Designing an antibody Fv against YhcF

The target is YhcF, a GntR-family DNA-binding transcriptional regulator from Eubacteriales.

Target sequence: MEFRTDIPIYRQIATSIKEQIASGCLHPGDKLLSVREYSVFYEVSALTIQRAMQLLDREGVIHSQKGVGSFVKDGAGEIVKKDMVARLVKEFVTSMKNTGASKDEIMKLVEREAGEQEYDGT

Starting Fv, numbered sequentially along each chain, with its residues marked VH or VL throughout: VH: QVQLKESGPGILQPSQTLSLTCSFSGFSSLFELLGVSWIRQPSGKGLEWLAHIFILESRFYNPSLKSRLKISKDTSNNQVFLKITSVDTADTATYYCVQGEMEYWGQGTSVTVSS VL: DIVLTQSPGSLAVSLGQRATISCRASESVFYMRRNDLHWYQQKPGQPPKLLIYRASNRASGIPDRFSGSGSRTDFTLTINPVEADDVATYYCQQSLLLLVTFGAGTKLEIK

This is the structural model for those sequences.
Amino acid sequence: MEFRTDIPIYRQIATSIKEQIASGCLHPGDKLLSVREYSVFYEVSALTIQRAMQLLDREGVIHSQKGVGSFVKDGAGEIVKKDMVARLVKEFVTSMKNTGASKDEIMKLVEREAGEQEYDGT
Amino acid sequence: QVQLKESGPGILQPSQTLSLTCSFSGFSSLFELLGVSWIRQPSGKGLEWLAHIFILESRFYNPSLKSRLKISKDTSNNQVFLKITSVDTADTATYYCVQGEMEYWGQGTSVTVSS
Amino acid sequence: DIVLTQSPGSLAVSLGQRATISCRASESVFYMRRNDLHWYQQKPGQPPKLLIYRASNRASGIPDRFSGSGSRTDFTLTINPVEADDVATYYCQQSLLLLVTFGAGTKLEIK
Repeated sequence: MEFRTDIPIYRQIATSIKEQIASGCLHPGDKLLSVREYSVFYEVSALTIQRAMQLLDREGVIHSQKGVGSFVKDGAGEIVKKDMVARLVKEFVTSMKNTGASKDEIMKLVEREAGEQEYDGT
Repeated sequence: QVQLKESGPGILQPSQTLSLTCSFSGFSSLFELLGVSWIRQPSGKGLEWLAHIFILESRFYNPSLKSRLKISKDTSNNQVFLKITSVDTADTATYYCVQGEMEYWGQGTSVTVSS
Repeated sequence: DIVLTQSPGSLAVSLGQRATISCRASESVFYMRRNDLHWYQQKPGQPPKLLIYRASNRASGIPDRFSGSGSRTDFTLTINPVEADDVATYYCQQSLLLLVTFGAGTKLEIK
């Protein structure tokens, strides 16, 4: 995996695992790779993987069973979808503000685009 | 009714950078979460996976080609890009972009690296 | 780094007969109750088309005469009965841990 330099690596790994859940690569009840196996796969330290796994656990996406491993929780898909939608909206708004767009301009663009997709849906 | 279309330079010289664009339209919101892959096929040969990008830009590369590959996207224009640096004749192929669990394939774009 | 070995490289079958194509993985592709092994058909001049996903599930619009079986390292695509429209190259593909590899392909021809 290629990592961005402006985001902590452990957060990017957690995002990658969420994307795998949302896409159906990982399903509820699936056993995740061990910290050591993820460390090899992502080419990062075990500490970085532990931080990513702790974040996912805290967010209710995974559950750890001591001596057994970590598993994708039931309902993780809904949590992940909400998180991904929120991140996409935040990224869009940030990008528009960086171009100098006002709040009103952003709202008008969203309204126009939502109406355009409505026509395309026919 | 996802539609994908690849575009690229057609012909380029050895040592140049190959730049490819995948443009997509039509969608289900669920299918946007699956991301986009690039796959290539030399004429009369098999398929080789190159890279994958998810909607939040997690990026994965074929390990044998990783140093030469860069995948990126522009969500506002529904485009995904692939760059391959330092091309040679072995990079001559048809290049496909693919979405979903590899269910939706573009028609492909032919790339020739002339000797 | 999972190598997929397809056999045979080419196959000639009479109309109405059974065609059997093998795919062997260098490592198990079984993970969490699933085999991440898929089959594609590619007709000349066309992009590949998904036939079978996760070893045995037919993709949308794929007729019953295509079936997949197998587990872990040994997989089979069966076409029964073979029809003229089935002249194509068939590929197996795995995507375990998002590292995708393909078999070298099997060309199917009609006798």

All structures and binding effects here are model predictions, and experiments might show something different.

The first design combines VH S28K, VH E57G and VL M32Y. VH Ser28 has no lasting target contact, VH Glu57 grazes target Glu19, and VL Met32 rests against Asp30 and Lys31. Compared with the starting Fv, is this bad news for predicted binding?

Result: No, predicted binding rises, and this design becomes the reference. VH Gly57 hydrogen-bonds to Glu19 through its backbone, VL Tyr32 lies against Lys31 and Phe71, and VH Lys28 makes no steady contact. Removing an acid beside Glu19 plausibly helps, though the mutations share the credit.

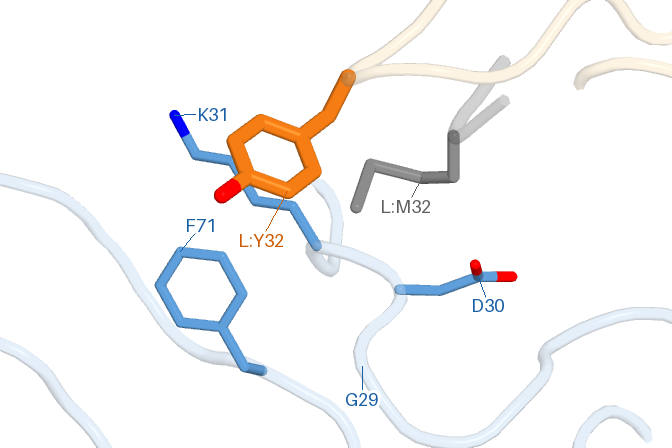
VL M32Y near target Asp30, Lys31 and Phe71, with the old side chain gray, the new one orange and target residues blue. Dashes in these pictures mark polar contacts in a single prediction; some don't hold up in repeat predictions, and the text doesn't count them.

VH Ile55 touches target Met84, while VH Phe60 sits against Met1, Phe41 and Tyr42. With VH I55P and F60Y, would you expect a stronger or weaker binder?

Result: Weaker in the model, so the reference stays. VH Pro55 keeps Met84, and VH Tyr60 trades Tyr42 for a hydrogen bond to Ser16. The Fv shifts on the target, perhaps because proline constrains CDR-H2.

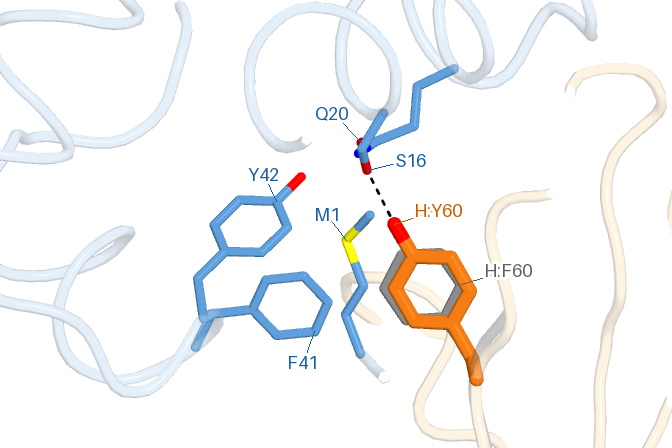
VH F60Y with target Met1, Ser16, Phe41 and Tyr42.

VH Phe31 covers target Lys81, Met84 and Val85, and VH Arg59 pairs backbone to backbone with Glu2. Would VH F31L with R59G be predicted to bind better or worse than the reference?

Result: Far worse, and both are discarded. VH Leu31 loses steady contact, VH Gly59 only brushes Met1 and Glu2, and VH Tyr61 lets go of Glu2. Glycine's flexibility may undo the backbone pairing.

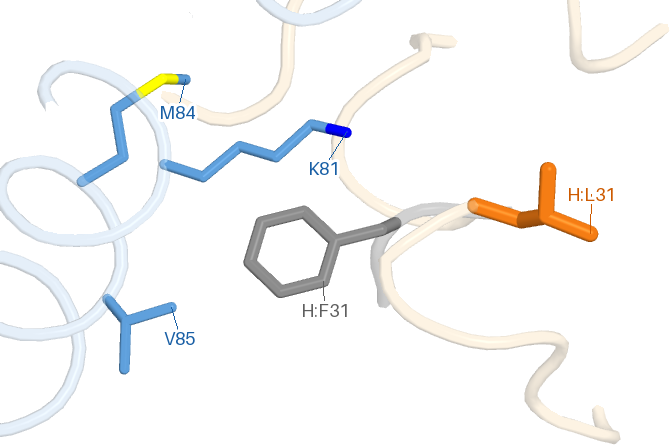
VH F31L with target Lys81, Met84 and Val85.

VH Gly35 makes no steady contact, and VH Glu101 in CDR-H3 hydrogen-bonds to the backbone of target Cys25. Would dropping VH G35L with E101H from the panel mean missing a better predicted binder?

Result: Yes, it is predicted to bind better and becomes the reference. VH His101 hydrogen-bonds to the Ser23 backbone and lies against Gly24 and Cys25, while VH Leu35 lightly touches Ser23 and Cys25. Together they probably fit this helix end more closely.

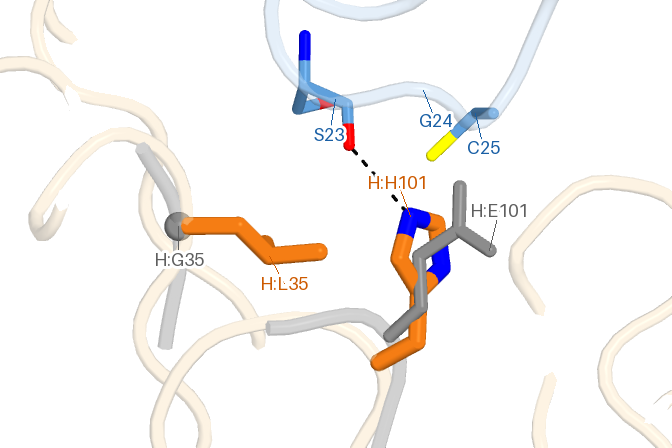
VH E101H and G35L with target Ser23, Gly24 and Cys25.

In CDR-H1, VH Leu30 just reaches target Leu88, and VH Phe31 now leans on Lys81. How does VH L30F with F31L stack up against the reference on predicted binding?

Result: Roughly level, and neither is kept. VH Phe30 meets Val85 and Leu88, and VH Leu31 retains Lys81. The added hydrophobic contact brings no clear gain.

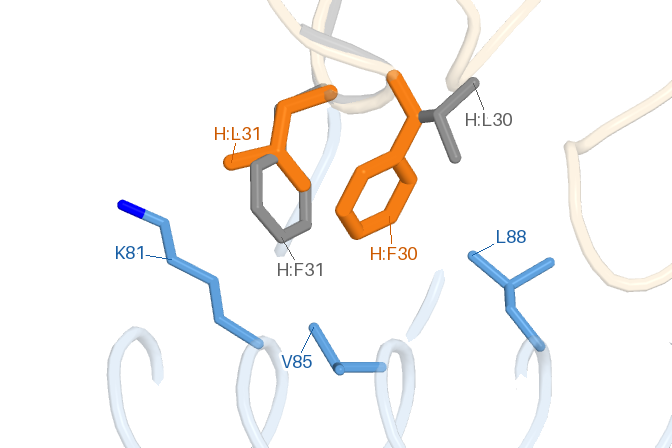
VH L30F and F31L with target Lys81, Val85 and Leu88.

Now take VH F31L, S58D and F60Y. VH Phe31 touches target Lys81, VH Ser58 touches Met1 and Ser16 and hydrogen-bonds to Glu19, and VH Phe60 contacts Met1, Phe41 and Tyr42. Is predicted binding better, worse or the same?

Result: Much worse, so the reference stands. VH Leu31 reaches Lys81 and Val85, and VH Tyr60 bonds to Ser16 but loses Met1 and Tyr42. VH Asp58 puts a negative charge beside Glu19, and the backbone bonds from VH Gly57 to Glu19 and VH Arg59 to Glu2 disappear. Repulsion is the likeliest cause.

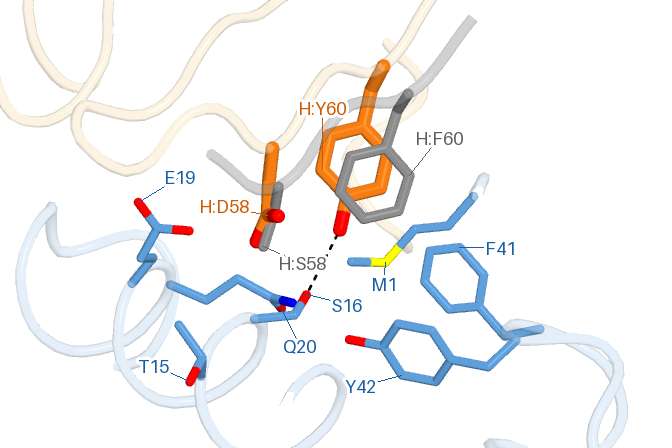
VH S58D and F60Y with target Met1, Ser16, Glu19, Phe41 and Tyr42.

VH Phe54 lies across target Glu19, Gln20 and Cys25, and VH Phe60 against Met1, Phe41 and Tyr42. Are VH F54Y and F60T bad news for predicted binding?

Result: Yes, predicted binding suffers, and the pair is dropped. VH Tyr54 loses Cys25, VH Thr60 keeps only Phe41, and the backbone bonds of VH Gly57 and Arg59 vanish here too. Threonine may be too small for this aromatic patch, though the added hydroxyl at VH 54 could also matter.

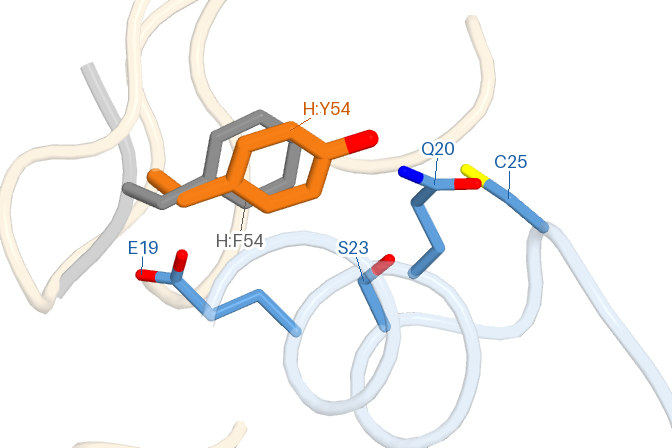
VH F54Y with target Glu19, Gln20 and Cys25.

VH Leu30 skims target Leu88, and VH Ile55 touches Met84. If VH L30F and I55F are made, would you expect a stronger or weaker binder?

Result: Neither; predicted binding is comparable, and the reference is unchanged. VH Phe30 covers Met84, Val85 and Leu88, while VH Phe55 touches Leu88 instead of Met84. The rings may be competing for one surface.

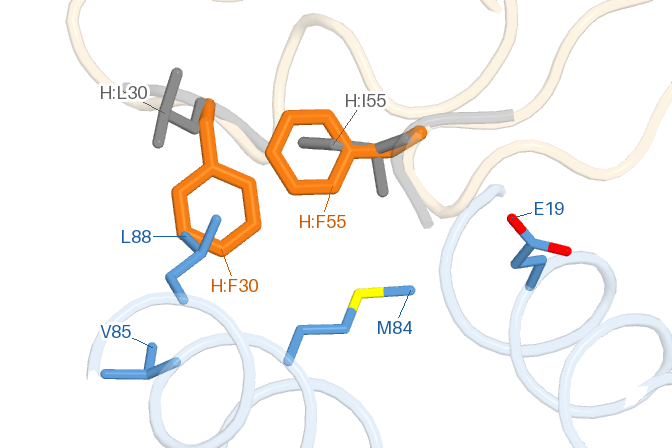
VH I55F and L30F with target Met84, Val85 and Leu88.

The next design pairs VH I55F with VL Y31L. VH Ile55 contacts target Met84, while VL Tyr31 touches Lys31 and Leu33 and hydrogen-bonds to the target backbone from Lys31 to Leu33. Would it be predicted to bind better or worse than the reference?

Result: Better, making it the new reference. VH Phe55 spans both Met84 and Leu88. VL Leu31 gives up the hydrogen bonds but keeps Leu33, and VL Tyr32 moves from Phe71 to Leu26. Improved hydrophobic fit may explain the gain, but neither mutation is tested alone.

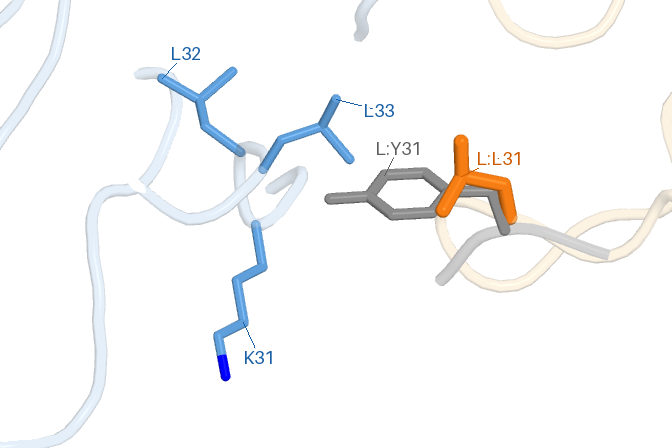
VL Y31L with target Lys31, Leu32 and Leu33.

VH Lys28 has no steady contact, whereas VH Arg59 forms both backbone pairing and a salt bridge with target Glu2. Would skipping VH K28S with R59K mean missing a better predicted binder?

Result: No, it is predicted to bind about the same and is set aside. VH Ser28 is also out of contact. VH Lys59 loses the salt bridge but stays against Glu2 and keeps the pairing, suggesting that the backbone bond matters more.

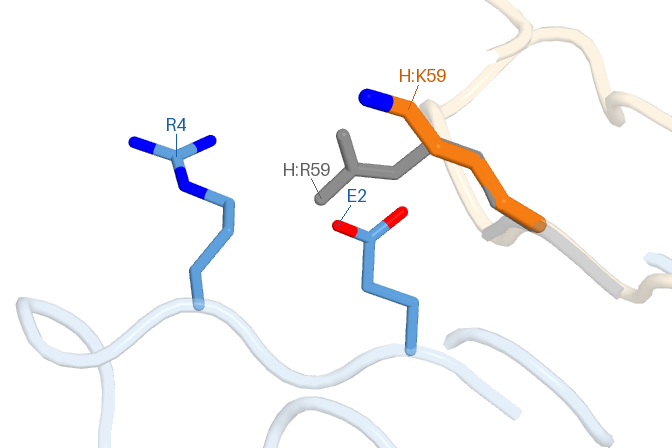
VH R59K with target Glu2 and Arg4.

VH Phe60 rests on target Met1, Phe41 and Tyr42, and VH Tyr61 touches and hydrogen-bonds to Glu2. How does VH F60Y with Y61K compare with the reference on predicted binding?

Result: About level, so neither carries forward. This time VH Tyr60 preserves the packing and adds hydrogen bonds to Ser16 and Tyr42. VH Lys61 gains a salt bridge to Glu2 as VH Lys70 loses its own, possibly an even exchange.

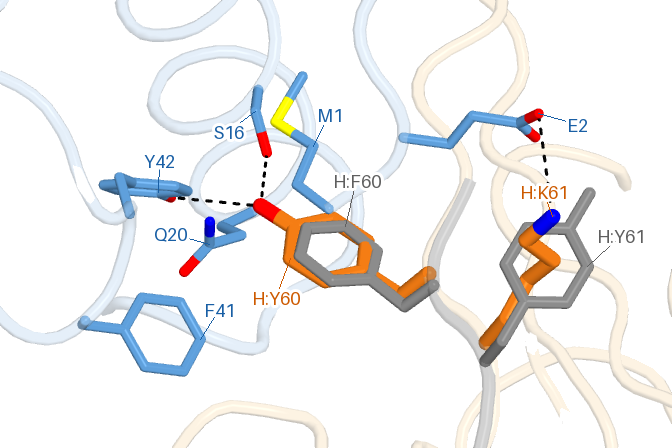
VH F60Y and Y61K with target Met1, Glu2, Ser16, Phe41 and Tyr42.

VH Tyr61 hydrogen-bonds to target Glu2, and VL Leu98 in CDR-L3 touches Gln20. With VH Y61N and VL L98P, is predicted binding better, worse or the same?

Result: Worse, and the reference holds. VH Asn61 touches Glu2 without a hydrogen bond, and the salt bridges from VH Arg59 and Lys70 to Glu2 are lost. VL Pro98 contacts Phe41 instead of Gln20. A looser hold on Glu2 or an altered CDR-L3 could be responsible.

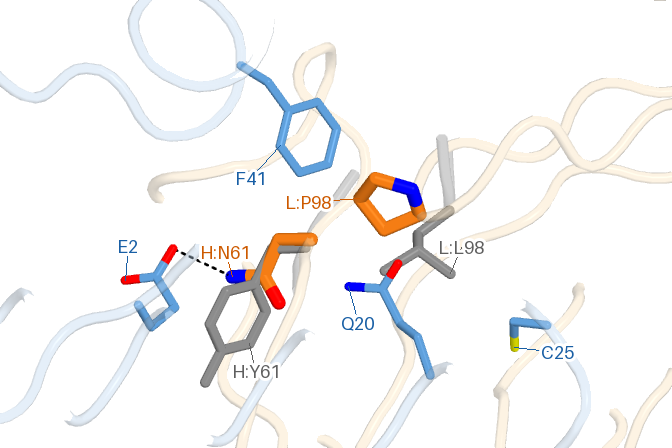
VL L98P and VH Y61N with target Glu2, Gln20 and Phe41.

VH Phe31 contacts target Lys81 and Met84. VL Arg34 hydrogen-bonds to the Cys25 backbone, lies against and bonds to His27, and forms a salt bridge with Asp30. Are VH F31N and VL R34V bad news for predicted binding?

Result: Yes, predicted binding falls sharply, and both are discarded. VH Asn31 hydrogen-bonds to Lys81 but leaves Met84. VL Val34 has no lasting contact, and neighboring VL Leu31 and Tyr32 lose Leu33 and Lys31, respectively. Short, nonpolar valine cannot replace arginine's polar network, which probably accounts for much of the drop.

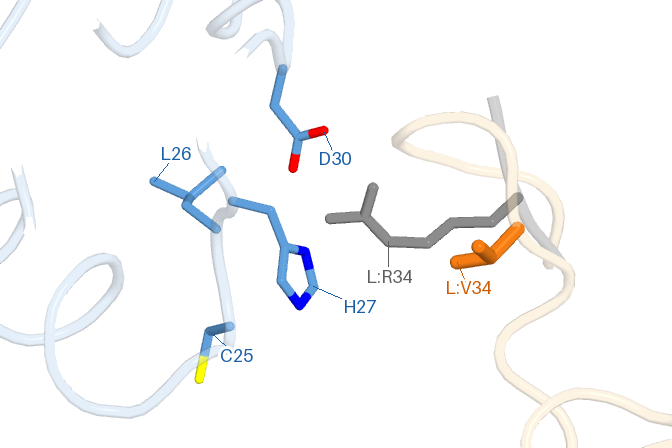
VL R34V with target Cys25, His27 and Asp30.

VH Lys28 lacks steady contact, and VL Tyr32 sits against target Leu26, Asp30 and Lys31. Would you expect VH K28S with VL Y32R to give a stronger or weaker binder?

Result: Neither; the prediction is much as before, and the reference stays. VL Arg32 keeps Leu26 and Asp30 and hydrogen-bonds to the Lys31 backbone, so its long side chain apparently substitutes for the ring. VH Ser28 again makes no steady contact.

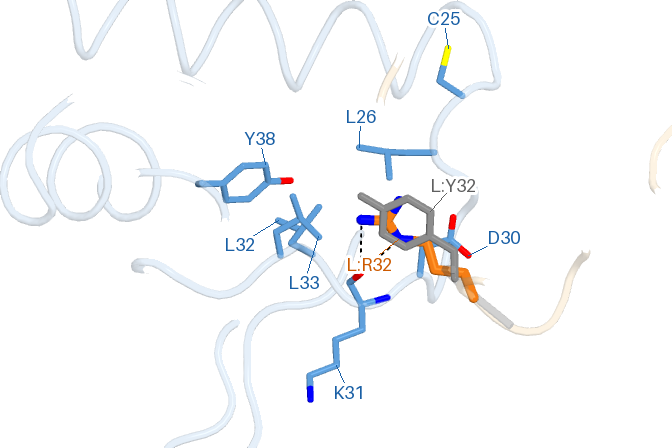
VL Y32R with target Leu26, Asp30 and Lys31.

VH Phe31 touches target Lys81 and Met84, and VH Arg59 holds Glu2 by backbone pairing and a salt bridge. Would VH F31L with R59K be predicted to bind better or worse than the reference?

Result: About the same, and neither is adopted. VH Leu31 keeps Lys81, and VH Lys59 keeps the backbone pairing. Since leucine is tolerated here, the earlier large losses involving F31L more likely stem from its partners, particularly R59G and S58D.

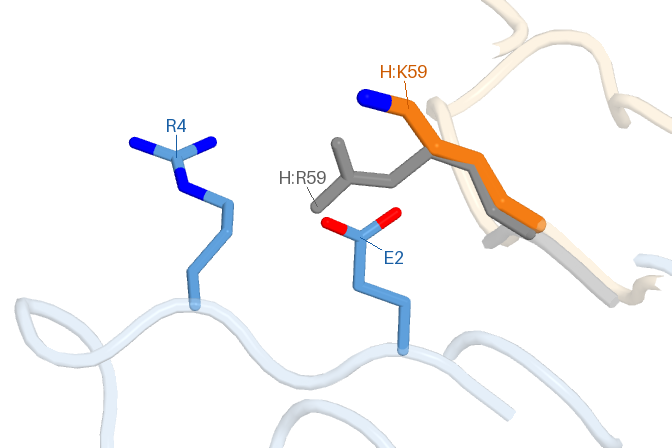
VH R59K with target Glu2 and Arg4.

The best design overall carries VH S28K, G35L, I55F, E57G and E101H with VL Y31L and M32Y. It is predicted to bind far better than the starting Fv, and its interface is modelled with confidence.

Final sequence: VH: QVQLKESGPGILQPSQTLSLTCSFSGFKSLFELLLVSWIRQPSGKGLEWLAHIFFLGSRFYNPSLKSRLKISKDTSNNQVFLKITSVDTADTATYYCVQGHMEYWGQGTSVTVSS VL: DIVLTQSPGSLAVSLGQRATISCRASESVFLYRRNDLHWYQQKPGQPPKLLIYRASNRASGIPDRFSGSGSRTDFTLTINPVEADDVATYYCQQSLLLLVTFGAGTKLEIK

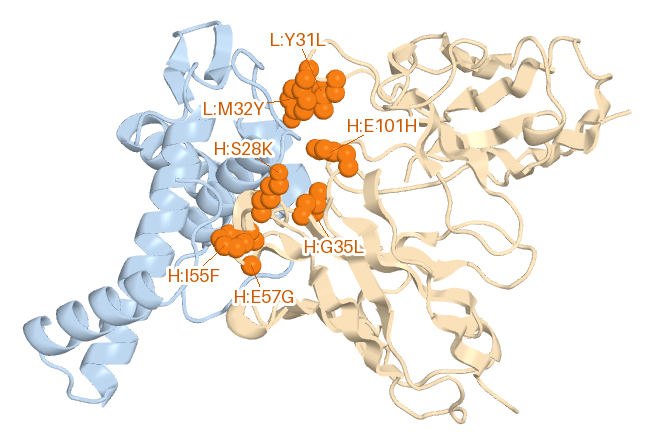
The final complex, with the target pale blue, the Fv pale orange and side chains that differ from the start as orange spheres.

The predictions favor a binder anchored by CDR-H2. Target Glu19 takes hydrogen bonds from the backbones of VH Leu56 and Gly57 and from small, neutral VH Ser58. Target Glu2 pairs with the backbone of VH 59, where arginine or lysine serves, and accepts tyrosine or lysine at VH 61. Around these anchors, the favored side chains are hydrophobic: phenylalanine at VH 54 over Gln20 and Cys25, phenylalanine at VH 55 over Met84 and Leu88, an aromatic ring at VH 60 against Phe41 and Tyr42, and phenylalanine or leucine at VH 31.

The target loop from Gly24 to Leu33 favors VH His101 together with VH Leu35, leucine at VL 31, tyrosine or arginine at VL 32, and especially VL Arg34 reaching His27 and Asp30. Extra bulk at VH 30 offers no clear benefit. Although the evidence comes from combined mutations, the predictions argue against acids near Glu19, glycine at VH 59, proline at VH 55 or VL 98, and short side chains at VH 60, VH 61 or VL 34.